A tryptophan sits on one of the target's helices, offering a broad aromatic face in a site rich in lysine and arginine. The target is an HNH domain-containing protein from an unclassified Pedobacter, possibly just one domain of it, and the binder is a helical miniprotein of 68 residues. Every structure and every effect on binding here is computed, not measured.

Target sequence: MIKPKEAKCVDCVPDAVIKPLIAKRCCIGPHFHYQKYQQAKYTLNATNRKRKKAQTLRTANNGQTLGNWFNEQINQMPRCCENCDIYLSPNAPWSSRAYIAHIIPKRNFISVMVHPLNRLFLCIDCHTKFDNSLSKEIVKMKCWSIAVERFNSFKHLISFEEISKLPPCLEEVY

Starting binder: MDKDRVIRFFDEDDFEDHGPEIARLFDSASAEEVEEIIAALEARGYSPSDENLQFIRETAAYLRAREQ

Modelled complex:
């Protein structure tokens, strides 16, 4: 087992003392400068990915943002889950967003990510089931026929490279 | 409430992919707990103009109003 190097932390100023370090920063003690450094690095990486995604989305979808897209879908929300018919209570902002399920997953499908019909309105349990179930189980859900109808209206916007990335149940009906 | 889970969704840039899980977390949250998440995200350097951070701010405001 290799012990961490002990030296003065670059971020412990003015009271730098000899401590175990990772990436020149203290990795134990009350300051945990290595942890703060890692957190800042993760934040920078996430911000850069978001900026690139926004540039790509602007080109493909006339500058529409995912946040604005959610707000537009909330305004069109029906009273009941499109799978199980349970009431979709508008009691809380986080519930309203959670009821909106993408038909084609957002990742790897930038061309249709914010398409106005690329969604179902599902209660939290049905949304979870739609997102996480195997294709053979998804096609048995009551909402499946609605999903296929909407998919047929926008599937022509999917690029050639995107077709092979579709979930098997959607690829089969493409 | 699992505040670290929400922060990880920002760090992994997939907050929007976790709507049901976020809803379940916030169903049991107080306004104070959500405000602590906002403070933690801002301390990490996330912009006040971040759309997901704005959504969390709206959530905190809603919870504050409901708790009065």

That tryptophan is the target's W94, and the binder's helices 2 and 4 lie against it. Each round mutates the parent sequence, the best design so far, and is compared with it.

Problem: The binder's N52, in helix 4, only grazes the target's K50 and R97. What does N52S do?

Solution: The prediction is essentially unchanged, and the parent sequence stays. Serine still brushes K50, and there was probably little to lose.

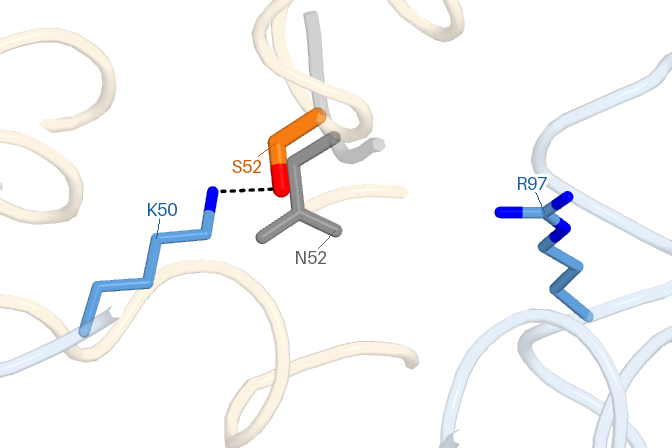
N52S beside the target's K50 and R97, with the old side chain gray, the new one orange and target residues blue. Each close-up shows one of several predicted models, with close polar atoms joined by dashes; the description keeps to bonds found in a majority of the models.

Problem: The binder's loop residue Y46 rests against the target's T43 and A46. How does Y46D fare?

Solution: It is computed to be unfavorable and is dropped. Aspartate only skims the target's T47 and R51. Contacts form elsewhere, but the binder's D11, D13 and E16 lose polar links to R49, K53 and K106. The ring may help seat this end of the binder.

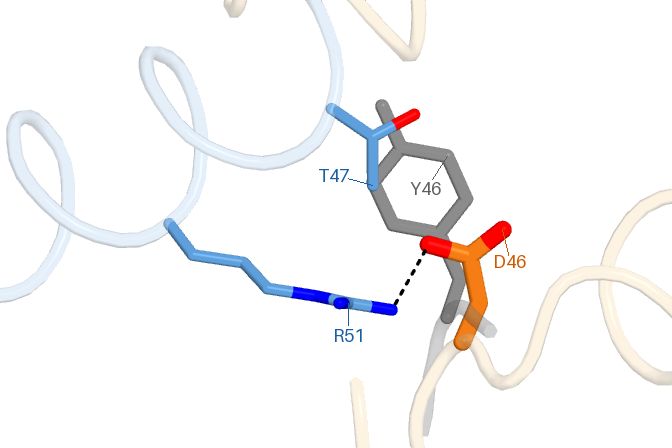
Y46D near the target's T47 and R51, with the old binder laid onto the new pose.

Problem: In binder helix 4, Y62 lies along the target's N91, A92, P93 and W94 and hydrogen bonds to the N91 backbone. What happens with Y62T?

Solution: The calculation sees no real difference, so tyrosine stays. Threonine keeps only the P93 contact, which suggests that tyrosine's wider reach is dispensable.

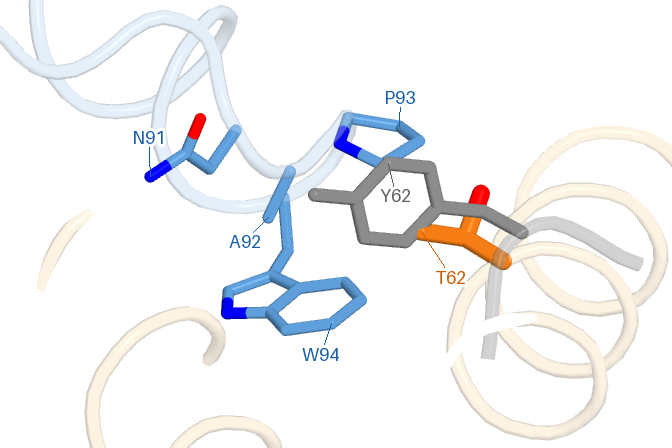
Y62T with the target's N91, A92, P93 and W94.

Problem: A23 in binder helix 2 touches the target's W94, while R44 in helix 3 touches Q39 and makes a backbone hydrogen bond to T43. What comes of A23E with R44Y?

Solution: The pair comes out far behind in the prediction and is discarded. The binder can no longer be placed reliably. Crowding a charge against tryptophan could be costly, but neither mutation is tested alone.

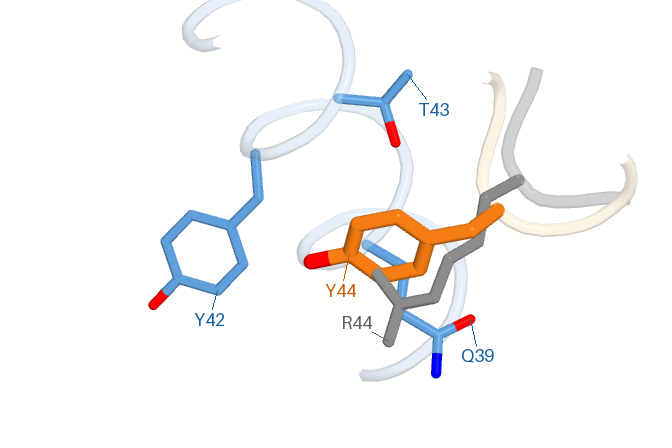
R44Y near the target's Q39, Y42 and T43, with the variant laid onto the earlier design's pose.

Problem: D17, in binder helix 2, forms salt bridges with the target's K106 and R107. How does D17W compare?

Solution: The modelled interaction holds level, and aspartate is retained. The new ring leans on the target's L66, K106 and M113, so nonpolar contact may offset the lost charge pairing.

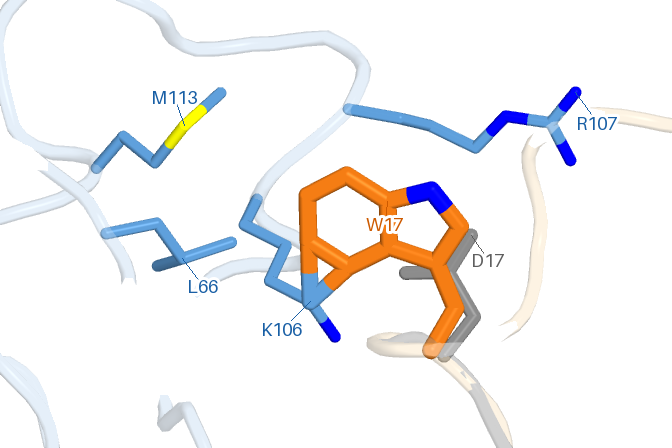
D17W among the target's L66, K106, R107 and M113.

Problem: R66, late in binder helix 4, has only glancing contact with the target's W94. What does R66Q change?

Solution: Very little, by the calculation, and it is not adopted. Glutamine finds no lasting partner, as fits a position on the fringe.

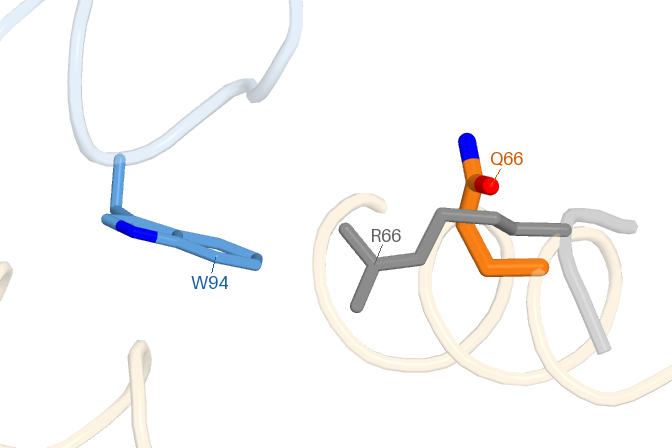
R66Q and the target's W94.

Problem: F55, in binder helix 4, nestles against the target's P93, W94 and R97. What is the effect of F55M?

Solution: The prediction is a draw, leaving phenylalanine in place. Methionine holds only W94, while the binder's E58 picks up P93. A flexible hydrophobic side chain seems to suffice.

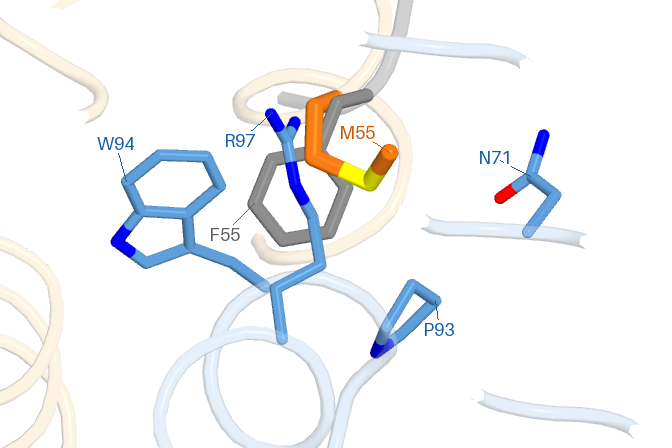
F55M with the target's N71, P93, W94 and R97.

Problem: From binder helix 2, R24 touches the target's I124, forms a salt bridge with D125 and hydrogen bonds to T128. Where does R24K land?

Solution: It lands about even in the prediction and is set aside. Lysine merely brushes I124. The lost polar bonds may be worth little because water competes for them.

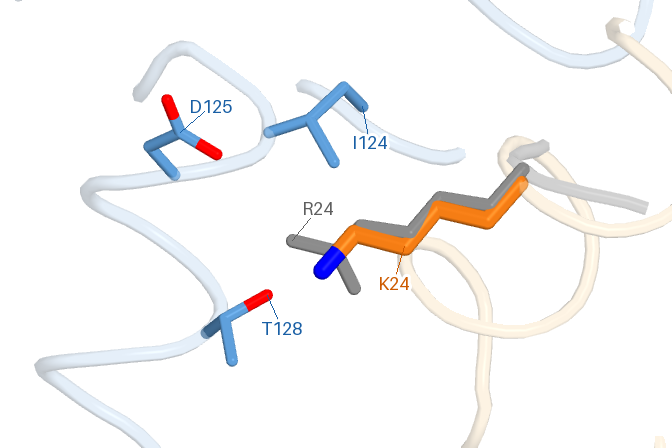
R24K facing the target's I124, D125 and T128.

Problem: The binder's Y62 still spans the target's N91 through W94. What about Y62K?

Solution: The calculation has no clear preference, and the parent sequence stands. Like threonine, lysine touches just P93, further evidence that the ring is optional.

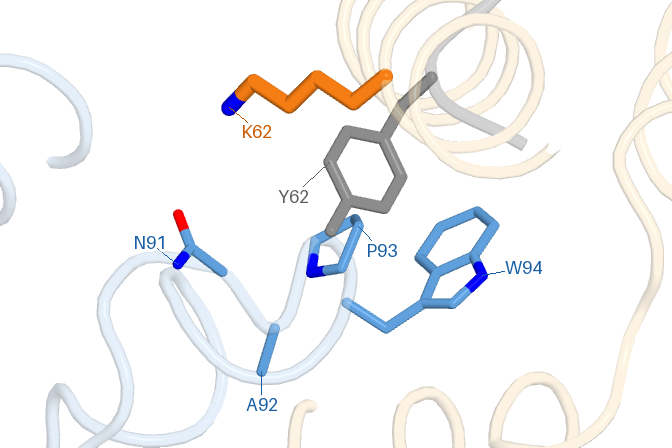
Y62K with the target's N91, A92, P93 and W94.

Problem: The binder's R66 remains at the edge of the target's W94. How does R66W do?

Solution: The modelled interaction hardly moves, so arginine stays. Tryptophan makes no persistent contact, and added bulk apparently has nothing to settle against.

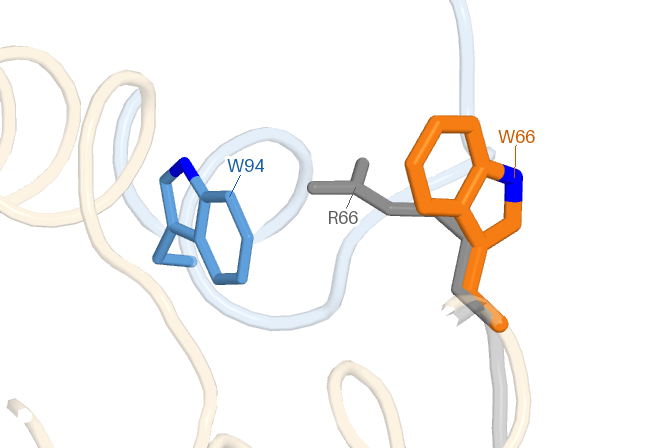
R66W and the target's W94.

Problem: F26, in binder helix 2, presses against the target's W94. What follows from F26L?

Solution: The modelled interaction gets stronger, and this becomes the parent sequence. Leucine keeps the W94 contact, and the binder's A23 now reaches the target's A98. The binder's D27 trades its hydrogen bond to W94 for packing, and Y62 loses its bond to N91. The smaller side chain may let helix 2 sit more snugly.

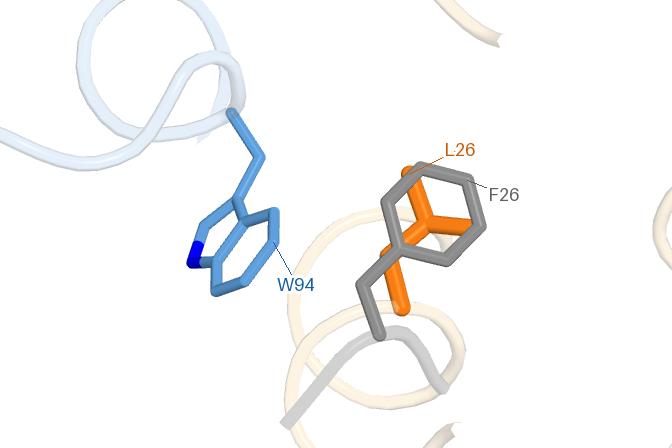
F26L against the target's W94.

Problem: E16, in binder helix 2, touches the target's L66 and makes a backbone hydrogen bond to K106. What does E16D bring?

Solution: The calculation disfavors it, so glutamate stays. Aspartate keeps those contacts and adds a salt bridge to the target's R97, but the contact changes elsewhere that came with F26L are reversed. Perhaps the shorter acid pulls the helix out of its better position.

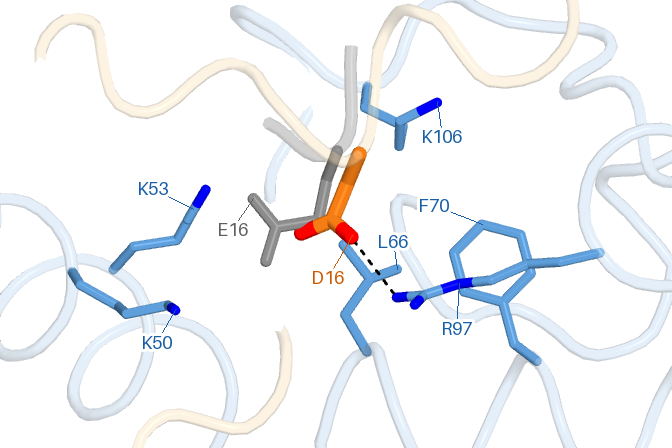
E16D among the target's K50, K53, L66, F70, R97 and K106.

Problem: In the parent sequence, loop residue D13 lies against the target's R49. How does D13G turn out?

Solution: It comes out ahead in the prediction and is carried forward. Glycine just grazes the target's K50, and the binder's R44 loses touch with Q39, so contacts do not explain the gain. Glycine may allow an easier turn between helices.

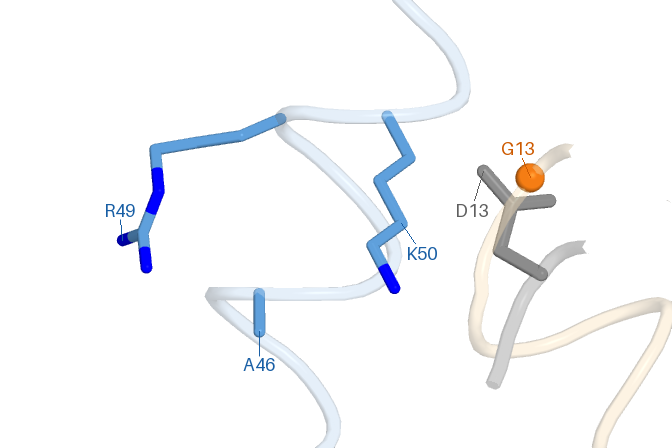
D13G near the target's A46, R49 and K50.

Problem: The binder's E16 now meets the target's L66 and F70, and its Y46 meets T47. What happens when E16K is combined with Y46F?

Solution: The combination is computed to be strongly unfavorable and is rejected, with no dependable binding arrangement emerging. Lysine could be repelled by this basic patch, although the lost tyrosine hydroxyl may also contribute.

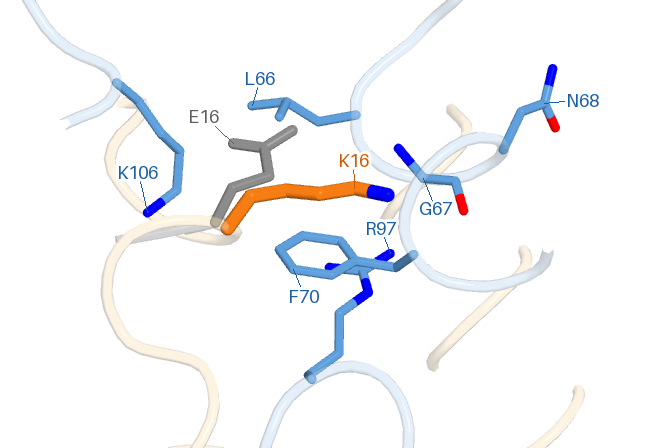
E16K near the target's L66, G67, N68, F70, R97 and K106, with the variant laid onto the earlier design's pose.

Problem: P20, in binder helix 2, sits against the target's H127. What does P20L do?

Solution: The modelled interaction gets much weaker, and proline remains. Leucine touches H127 and T128, but the binder's E16 leaves L66, and the salt bridges from D17 to K106 and R24 to D125 disappear. Extra bulk, or the loss of proline's backbone constraint, probably shifts the helix.

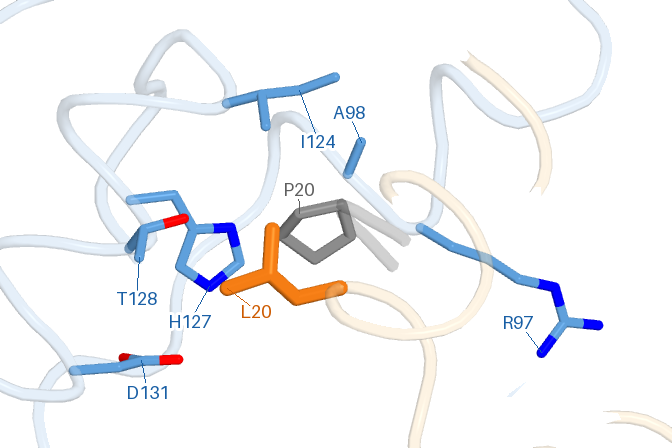
P20L among the target's R97, A98, I124, H127, T128 and D131.

Problem: E12 in binder helix 1 skims the target's K50, and T59 in helix 4 contacts W94. How do E12K and T59S fare together?

Solution: The calculation favors the pair, and both enter the parent sequence. K12 makes a backbone hydrogen bond to the target's R49, and S59 stays against W94. The binder's E58 takes over P93 from F55, and Y62 gains contact with N91. Serine may leave more room around W94, but the credit cannot be divided.

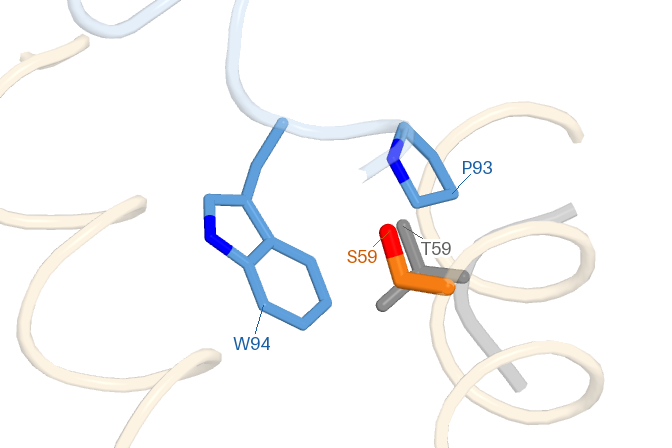
T59S beside the target's P93 and W94.

Problem: The binder's K12 has that backbone hydrogen bond to the target's R49. What is the result of K12D?

Solution: The two are roughly tied in the prediction, and lysine is kept. Aspartate has no consistent target contact, suggesting that neither the bond nor the positive charge is essential.

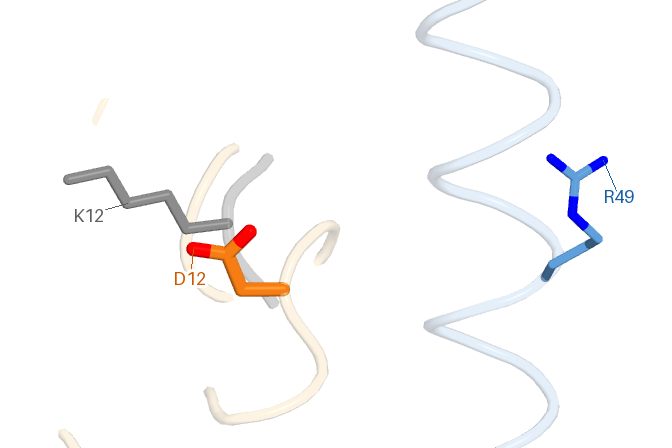
K12D near the target's R49.

The best design carries F26L, D13G, E12K and T59S. It comes out far ahead of the start in the prediction, with a confidently modelled interface.

Final binder: MDKDRVIRFFDKGDFEDHGPEIARLLDSASAEEVEEIIAALEARGYSPSDENLQFIRESAAYLRAREQ

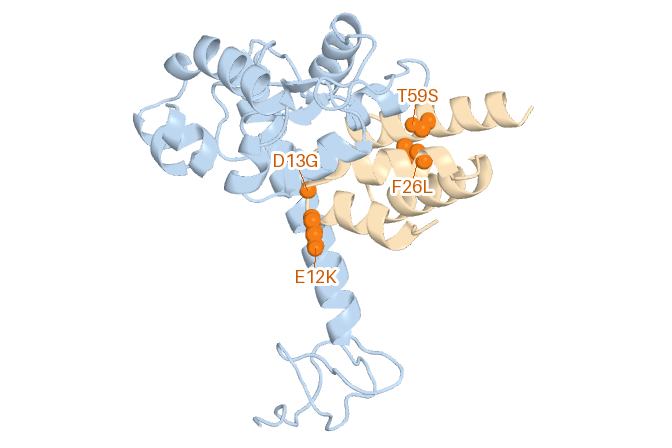
The final complex, with the target pale blue, the binder pale orange and side chains that differ from the start as orange spheres.

The predictions favor a binder that surrounds the target's W94 closely, here with A23, L26, D27, F55, S59, Y62 and L63. Leucine is preferred to phenylalanine at 26, and either phenylalanine or methionine serves at 55. Serine at 59 is supported only alongside E12K. The binder's P20, against the target's H127, is best left as proline.

Around that core, the predictions favor glycine in the loop at 13 and glutamate at 16, which in the final model touches the target's L66 and pairs with K53. The binder's D17 and D50 also meet basic target residues, and R24 meets the acidic D125, though 17 and 24 tolerate the replacements tried, as do 12, 52, 62 and 66. The mutations to avoid, by these calculations, are leucine at 20, aspartate at 16 or 46, and the pairs A23E with R44Y and E16K with Y46F.